Mutating a nanobody against the protease Prp

The target was the ribosomal processing cysteine protease Prp from unclassified Oscillospiraceae: MIRATVYRRTADQSFKGLRILGHAGYEQYGKDIVCAGVSALVVNLVNAIEQLTDDPIVVQTDEAQGLIEFKFCRQAGHDATLLMQACIMGLEAIQQEHSDYIRLLFKEV

The starting nanobody, numbered sequentially along its chain, was: EVQLVESGGGLVQAGGSLRLSCVASGIISDDGLLAWYRQPPGNERDWVATIWISSPNYADSVKGRFTVSRDNAKNTLYLQMNSLEPEDTATYYCWDDDDDIWGQGTLVTVSS

Predicted structure:
């Protein structure tokens, strides 16, 4: 199962980061299509924040664990927030169709 | 209960170097985000550098001149500042994102 955790700041609910961890368990067919879809959404989000906004981020990956995680270095602006919302929309759609393979969680920190 | 104490500030000539330290007096997470900010005289506090685990990022104005690092065994965050310019004159603060805690600041003055 993939765990997607969206971190929000307690004081104002602004986004602090996103963590994707784990594998969907589709291995019996040689390729994990749920993992691929989630990874494409998150990699696009990271690239879009870096290339289309002025909001600096720090990123951690670990392929063995299925880990992609990033954090904003400072509070996200409007455009980065919109990109986060768009990615969350895509993750929610994948969860709706594949609820046994992905769980989306929100954490306040 | 976490407290951050900066040190290493002082007066330095342009082109010089300083190393700032920020020592934490409580438990900070090894995977916590730590940062340096600076406040130039009469101005707002500006982001300088962040380190998360081993992943750093820098403001454009300091890239290639400043290096952020952390020593988890000593509970210490560092900022190595090279090729200092008068525009780097500021009070430098460390920040722990997880606890939303700031240090007291250390003054860096870069003279011409």

None of these binders was made or tested, so every structure and outcome here is a prediction.

1. The first round combined Asn57Asp + Asp97Glu. In the binder, Asn57 of CDR2 had hydrogen-bonded to the backbone of target Ile57, and Asp97 of CDR3 had formed a salt bridge with target Lys16. Predicted binding was far weaker than for the starting design, which remained the baseline. No reliable pose emerged. Losing the amide's hydrogen-bond donor or lengthening the acid could each have been responsible.

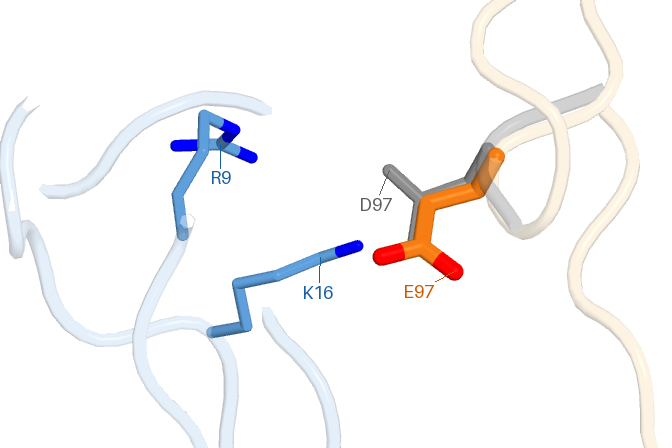
Asp97Glu overlaid on the baseline pose, with the old side chain gray, the new one orange, and target Arg9 and Lys16 blue. The close-ups each come from a single predicted structure, whose polar contacts are dashed; the discussion ignores those that don't recur across predictions.

2. Trp52Ile changed a CDR2 residue that had lain across the target's strands, touching Val58, Val59, Gln60, Glu69, Phe70 and Lys71. The variant scored far below the baseline and could not be placed with confidence. Isoleucine is also hydrophobic, so the missing ingredient was probably the broad, flat ring.

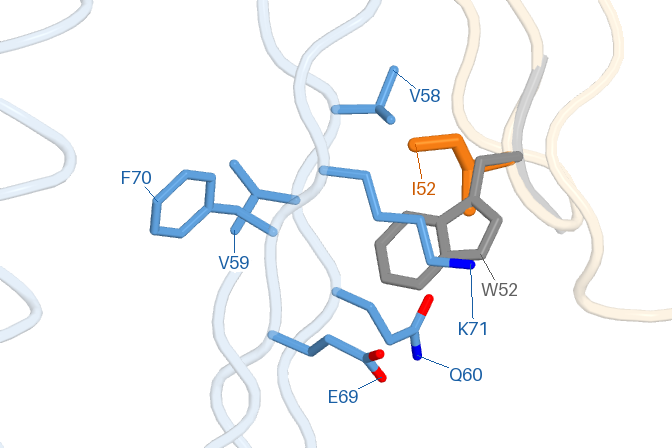
Trp52Ile overlaid on the baseline pose, with target Val58 to Gln60 and Glu69 to Lys71.

3. Ser55Ala, also in CDR2, replaced a serine that had hydrogen-bonded to the backbone of target Val59. The mutation was predicted to be harmless, with no real gain, and was not kept. Alanine only grazed target Val58 and Val59, while binder Asp97 gained a salt bridge to target Arg9. The serine's bond seemed dispensable, or at least easily offset.

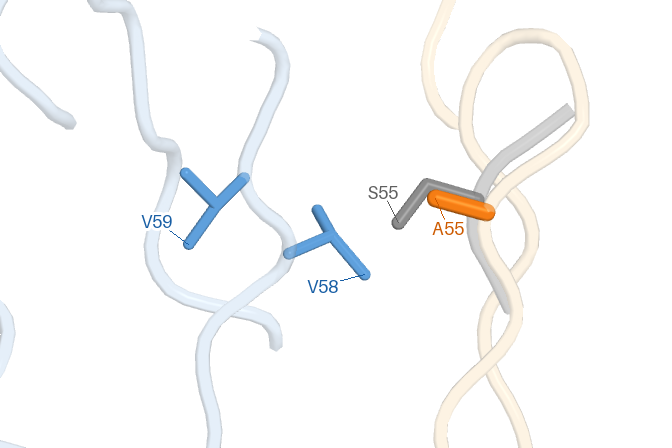
Ser55Ala beside target Val58 and Val59.

4. Next came Leu33Tyr + Asp98Glu. Leu33 in CDR1 had rested against target Lys71, which Asp98 in CDR3 had only brushed. This design was expected to be a much weaker binder than the baseline. It gave no dependable pose. Tyrosine may have been too bulky for the leucine's space, although the two mutations were not separated.

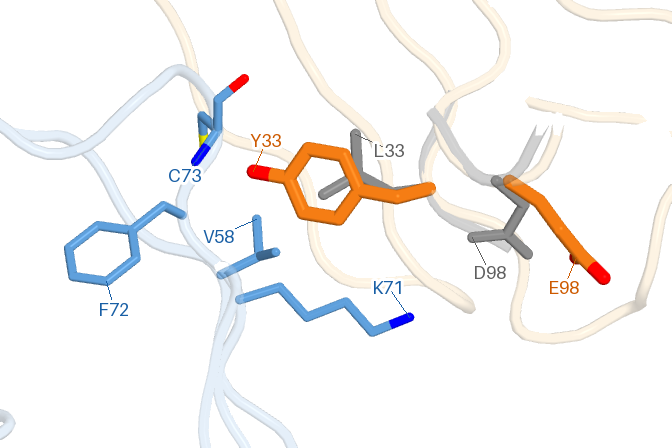
Leu33Tyr + Asp98Glu overlaid on the baseline pose, with target Val58, Lys71, Phe72 and Cys73.

5. Ser55Asp + Asp97Phe altered both the serine bonded to the backbone of target Val59 and the aspartate paired with target Lys16. The pair scored far below the baseline, and its contacts could not be trusted. Phenylalanine cannot form a salt bridge, which offered one explanation, but the new charge at binder position 55 may also have mattered.

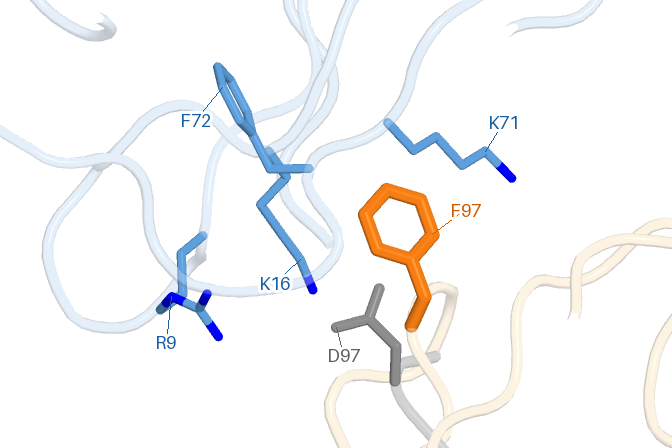
Asp97Phe with target Arg9, Lys16, Lys71 and Phe72.

6. Leu33Tyr + Asp97Glu changed the binder's partners for target Lys71 and Lys16, respectively. Predicted binding was much weaker than the baseline's, again without a convincing pose. Both mutations had appeared in earlier unfavorable pairs, and both enlarged a contacting residue. Poor fit was plausible, but neither could be blamed alone.

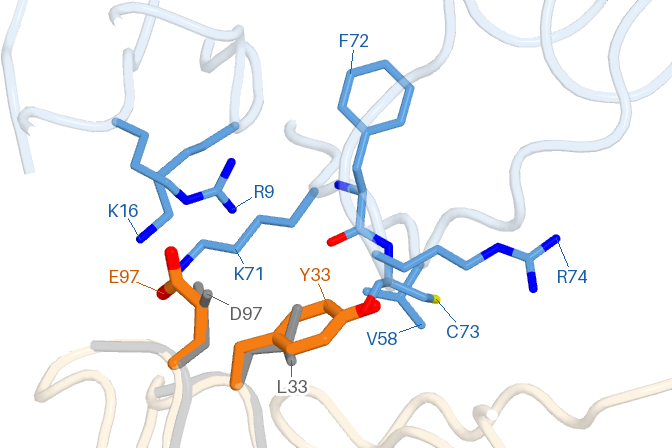
Leu33Tyr + Asp97Glu overlaid on the baseline pose, with target residues including Arg9, Lys16 and Lys71.

7. Pro56Phe + Asn57Asp changed neighbors in CDR2. The proline had lightly touched target Val58, and the asparagine had bonded to the backbone of target Ile57. The combination was predicted to be harmful. Phenylalanine still only skimmed Val58, while aspartate lost the hydrogen bond and made faint contact with target Pro56, Ile57, Val58 and Cys73. Binder Ser55 now leaned on target Val58. The lost amide was a reasonable suspect, as in round 1, though it was never removed alone.

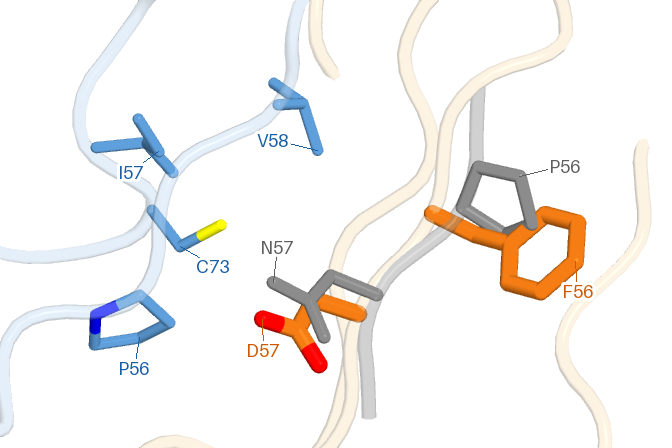
Pro56Phe + Asn57Asp with target Pro56, Ile57, Val58 and Cys73.

8. Leu33Asn put a polar side chain where leucine had lain against target Lys71. It scored below the baseline. Yet asparagine kept that contact and bonded to the backbone of target Phe72. The backbone of binder Asp31 also bonded to target Lys71, and binder Asp97 and Asp98 gained salt bridges to target Arg9 and Lys16, respectively. These added contacts did not explain the result; perhaps burying a polar amide cost more than they returned.

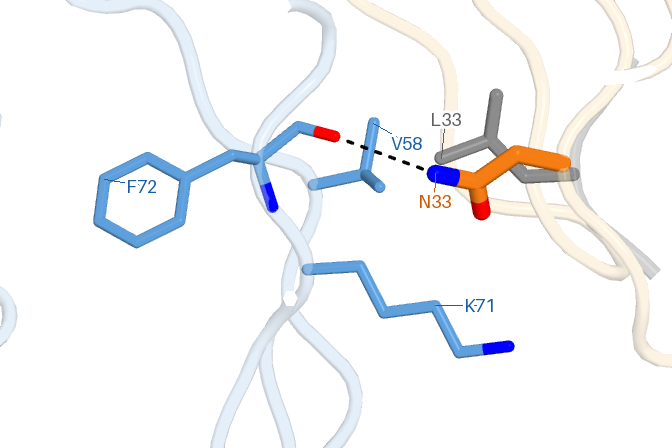
Leu33Asn with target Val58, Lys71 and Phe72.

9. Asp97Tyr replaced the CDR3 acid that had paired with target Lys16. The variant was expected to be a weaker binder than the baseline. Tyrosine lay against target Lys16 and Lys71 and bonded to the Lys16 backbone, but the salt bridge was gone, as was the bond from binder Ser55 to target Val59. Among these lysines, a negative charge seemed worth more than a ring.

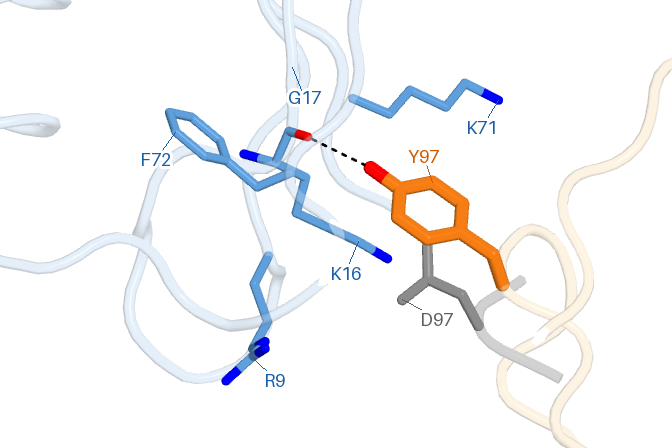
Asp97Tyr with target Arg9, Lys16, Gly17, Lys71 and Phe72.

10. Ser55Lys exchanged the serine bonded to the backbone of target Val59 for a long, positive side chain. Predicted binding was stronger, and this design became the baseline. Lysine gave up the hydrogen bond and settled against target Val58, while binder Asn57 gained contact with target Cys73. Its hydrocarbon stem probably covered the valine in a way that the short alanine could not.

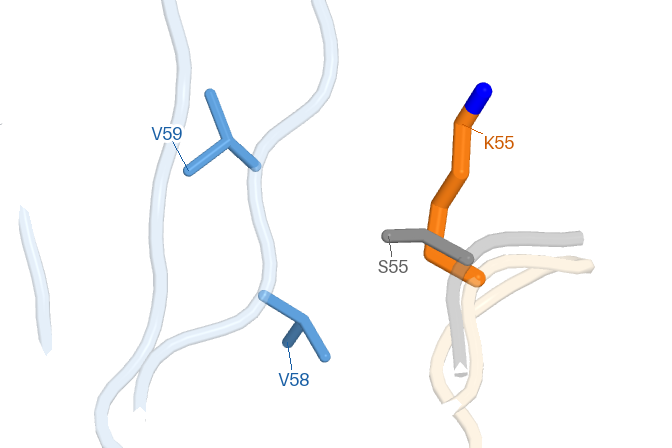
Ser55Lys beside target Val58 and Val59.

11. Trp52Glu, made with Lys55 in place, substituted an acid for the ring covering target Val58, Val59, Gln60, Glu69 and Lys71. It was predicted to be very harmful, and no credible pose was found. Glutamate probably lost much of the packing surface, and it may also have been repelled by target Glu69.

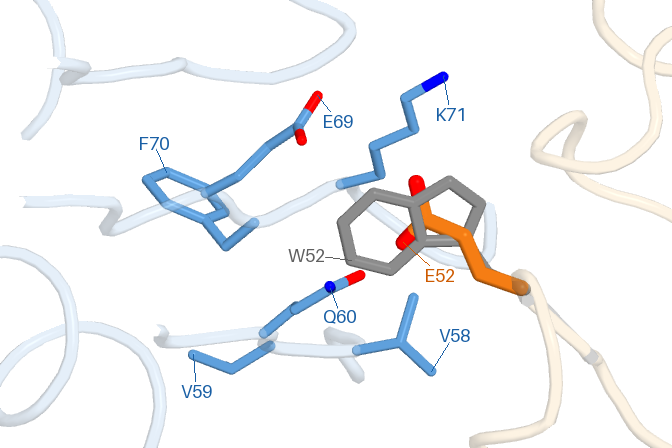
Trp52Glu overlaid on the baseline pose, with target Val58 to Gln60 and Glu69 to Lys71.

12. Ser54Asp + Asp100Glu changed residues in CDR2 and CDR3, neither of which had made lasting contact with the target. The pair scored above the baseline, and both were carried forward. Asp54 still had no steady partner, but Glu100 reached target Arg9, and binder Thr50 bonded to the backbone of target Cys73. A longer acid may have suited the arginine's loop, though the credit could not be divided.

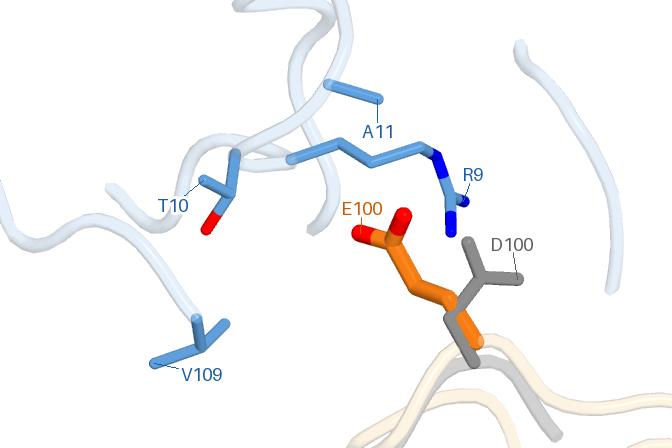
Asp100Glu with target Arg9, Thr10, Ala11 and Val109.

13. Pro56Leu replaced the CDR2 proline that had brushed target Val58. The mutation was predicted to be helpful and joined the baseline. Leucine itself still hardly touched Val58. However, binder Thr50, Ile53 and Lys55 gained packing against target Val58, Gln60 and Val59, respectively, while Thr50 lost its bond to target Cys73. The benefit was probably indirect, with leucine letting the loop settle against the strand.

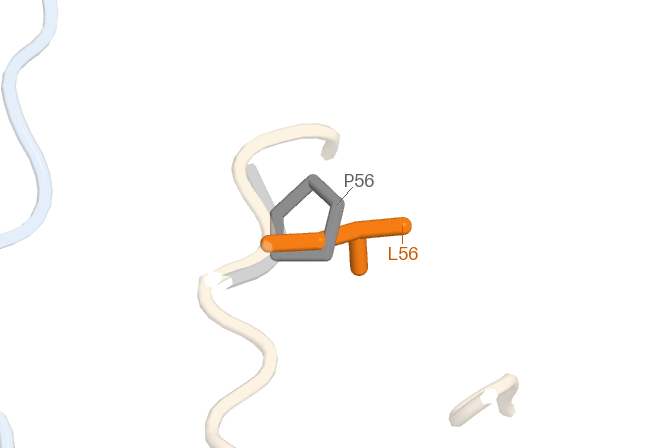
Pro56Leu, with no target residue close enough to be drawn.

14. Asp31Arg reversed the charge of a CDR1 residue that had grazed target Lys71. Predicted binding was essentially unchanged, and the baseline stayed. Arginine made the same marginal contact, and binder Thr50 lost its packing on target Val58. Charge seemed to matter little at this edge of the interface.

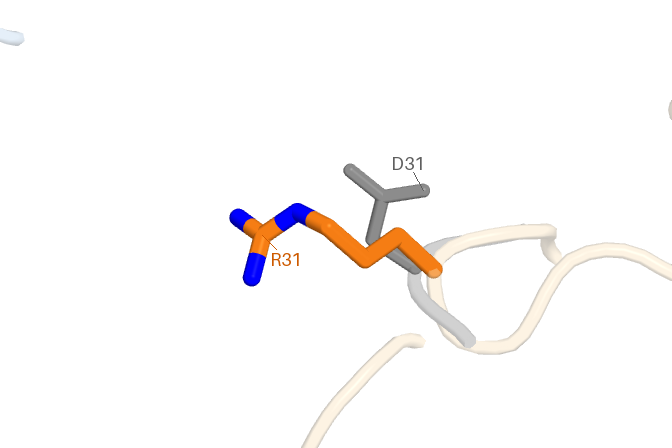
Asp31Arg, with no target residue near enough to be shown.

15. Asp98Ala removed a CDR3 acid that had lightly touched target Lys16, Lys71 and Val109. It scored about level with the baseline and was not adopted. Alanine still skimmed Lys16 and Val109. Unlike its neighbor Asp97, this acid apparently contributed little, despite the nearby lysines.

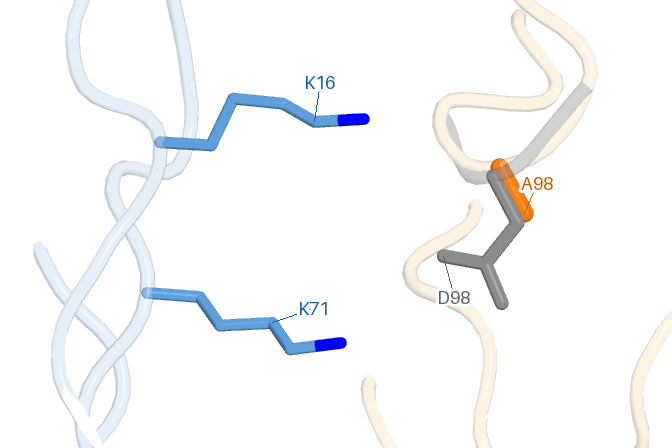
Asp98Ala with target Lys16 and Lys71.

16. Trp52Asn put a small amide in place of the ring spanning target Val58, Val59, Gln60, Glu69 and Lys71. The result was expected to be a far weaker binder than the baseline. Asparagine kept packing only on Val58 and Lys71. The binder's backbone gained bonds from Asn52 to target Gln60 and from Asp31 to target Lys71, but binder Thr50 and Lys55 lost their packing on target Val58 and Val59. The new bonds apparently could not replace the ring's surface.

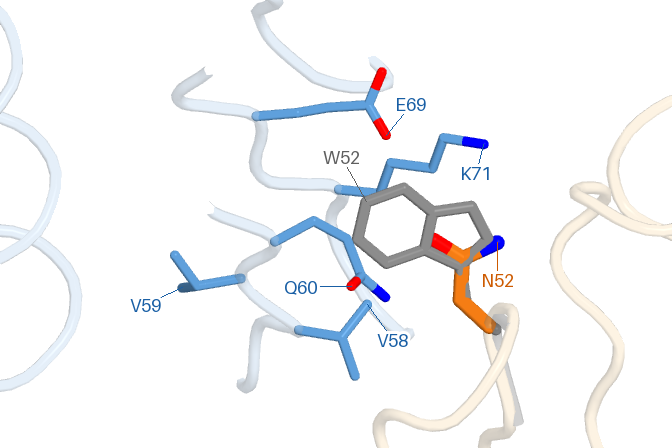
Trp52Asn with target Val58, Val59, Gln60, Glu69 and Lys71.

The best design came from round 13 and carried Ser54Asp + Ser55Lys + Pro56Leu + Asp100Glu. Its modelled interface was confident, and its predicted binding was far stronger than at the start.

Its sequence was: EVQLVESGGGLVQAGGSLRLSCVASGIISDDGLLAWYRQPPGNERDWVATIWIDKLNYADSVKGRFTVSRDNAKNTLYLQMNSLEPEDTATYYCWDDDDEIWGQGTLVTVSS

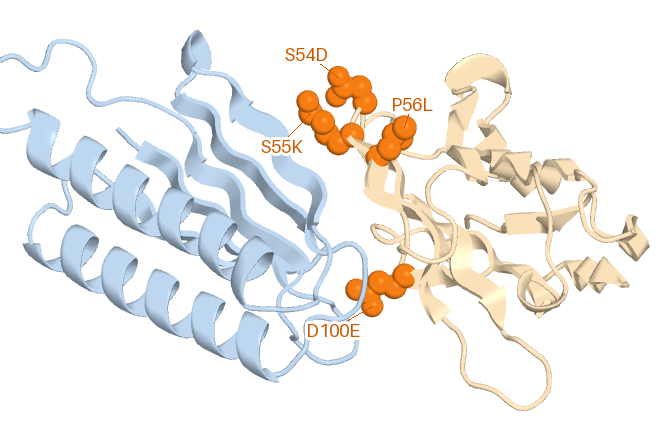
The whole final complex, with the target pale blue, the binder pale orange and the side chains changed from the start as orange spheres.

Overall, the predictions favored a binder that covered the target's strands with CDR2. Binder Trp52 was central, supported by Thr50, Ile53, a long side chain such as lysine at 55, and leucine rather than proline at 56. The amide of binder Asn57 bonded to the target's backbone, and hydrophobic Leu33 lay against target Lys71. In the framework, Tyr37 bonded to the backbone of target Cys73 and Trp47 covered target Pro56, Cys73 and Arg74, though neither was varied.

Near the target's basic residues, the predictions favored well-placed acids. Binder Asp97 bridged target Arg9 and Lys16, while Glu100, introduced together with Asp54, engaged the target loop from Arg9 to Ala11. Binder positions 31 and 98 tolerated the changes tried.

The predictions argued against shrinking binder Trp52, putting a polar residue at 33, or trading the acid at 97 for an aromatic ring. Tyr33, Asp55, Asp57 and Glu97 looked risky too, but were seen only in pairs. Extra hydrogen bonds did not rescue designs that gave up a well-fitting nonpolar side chain.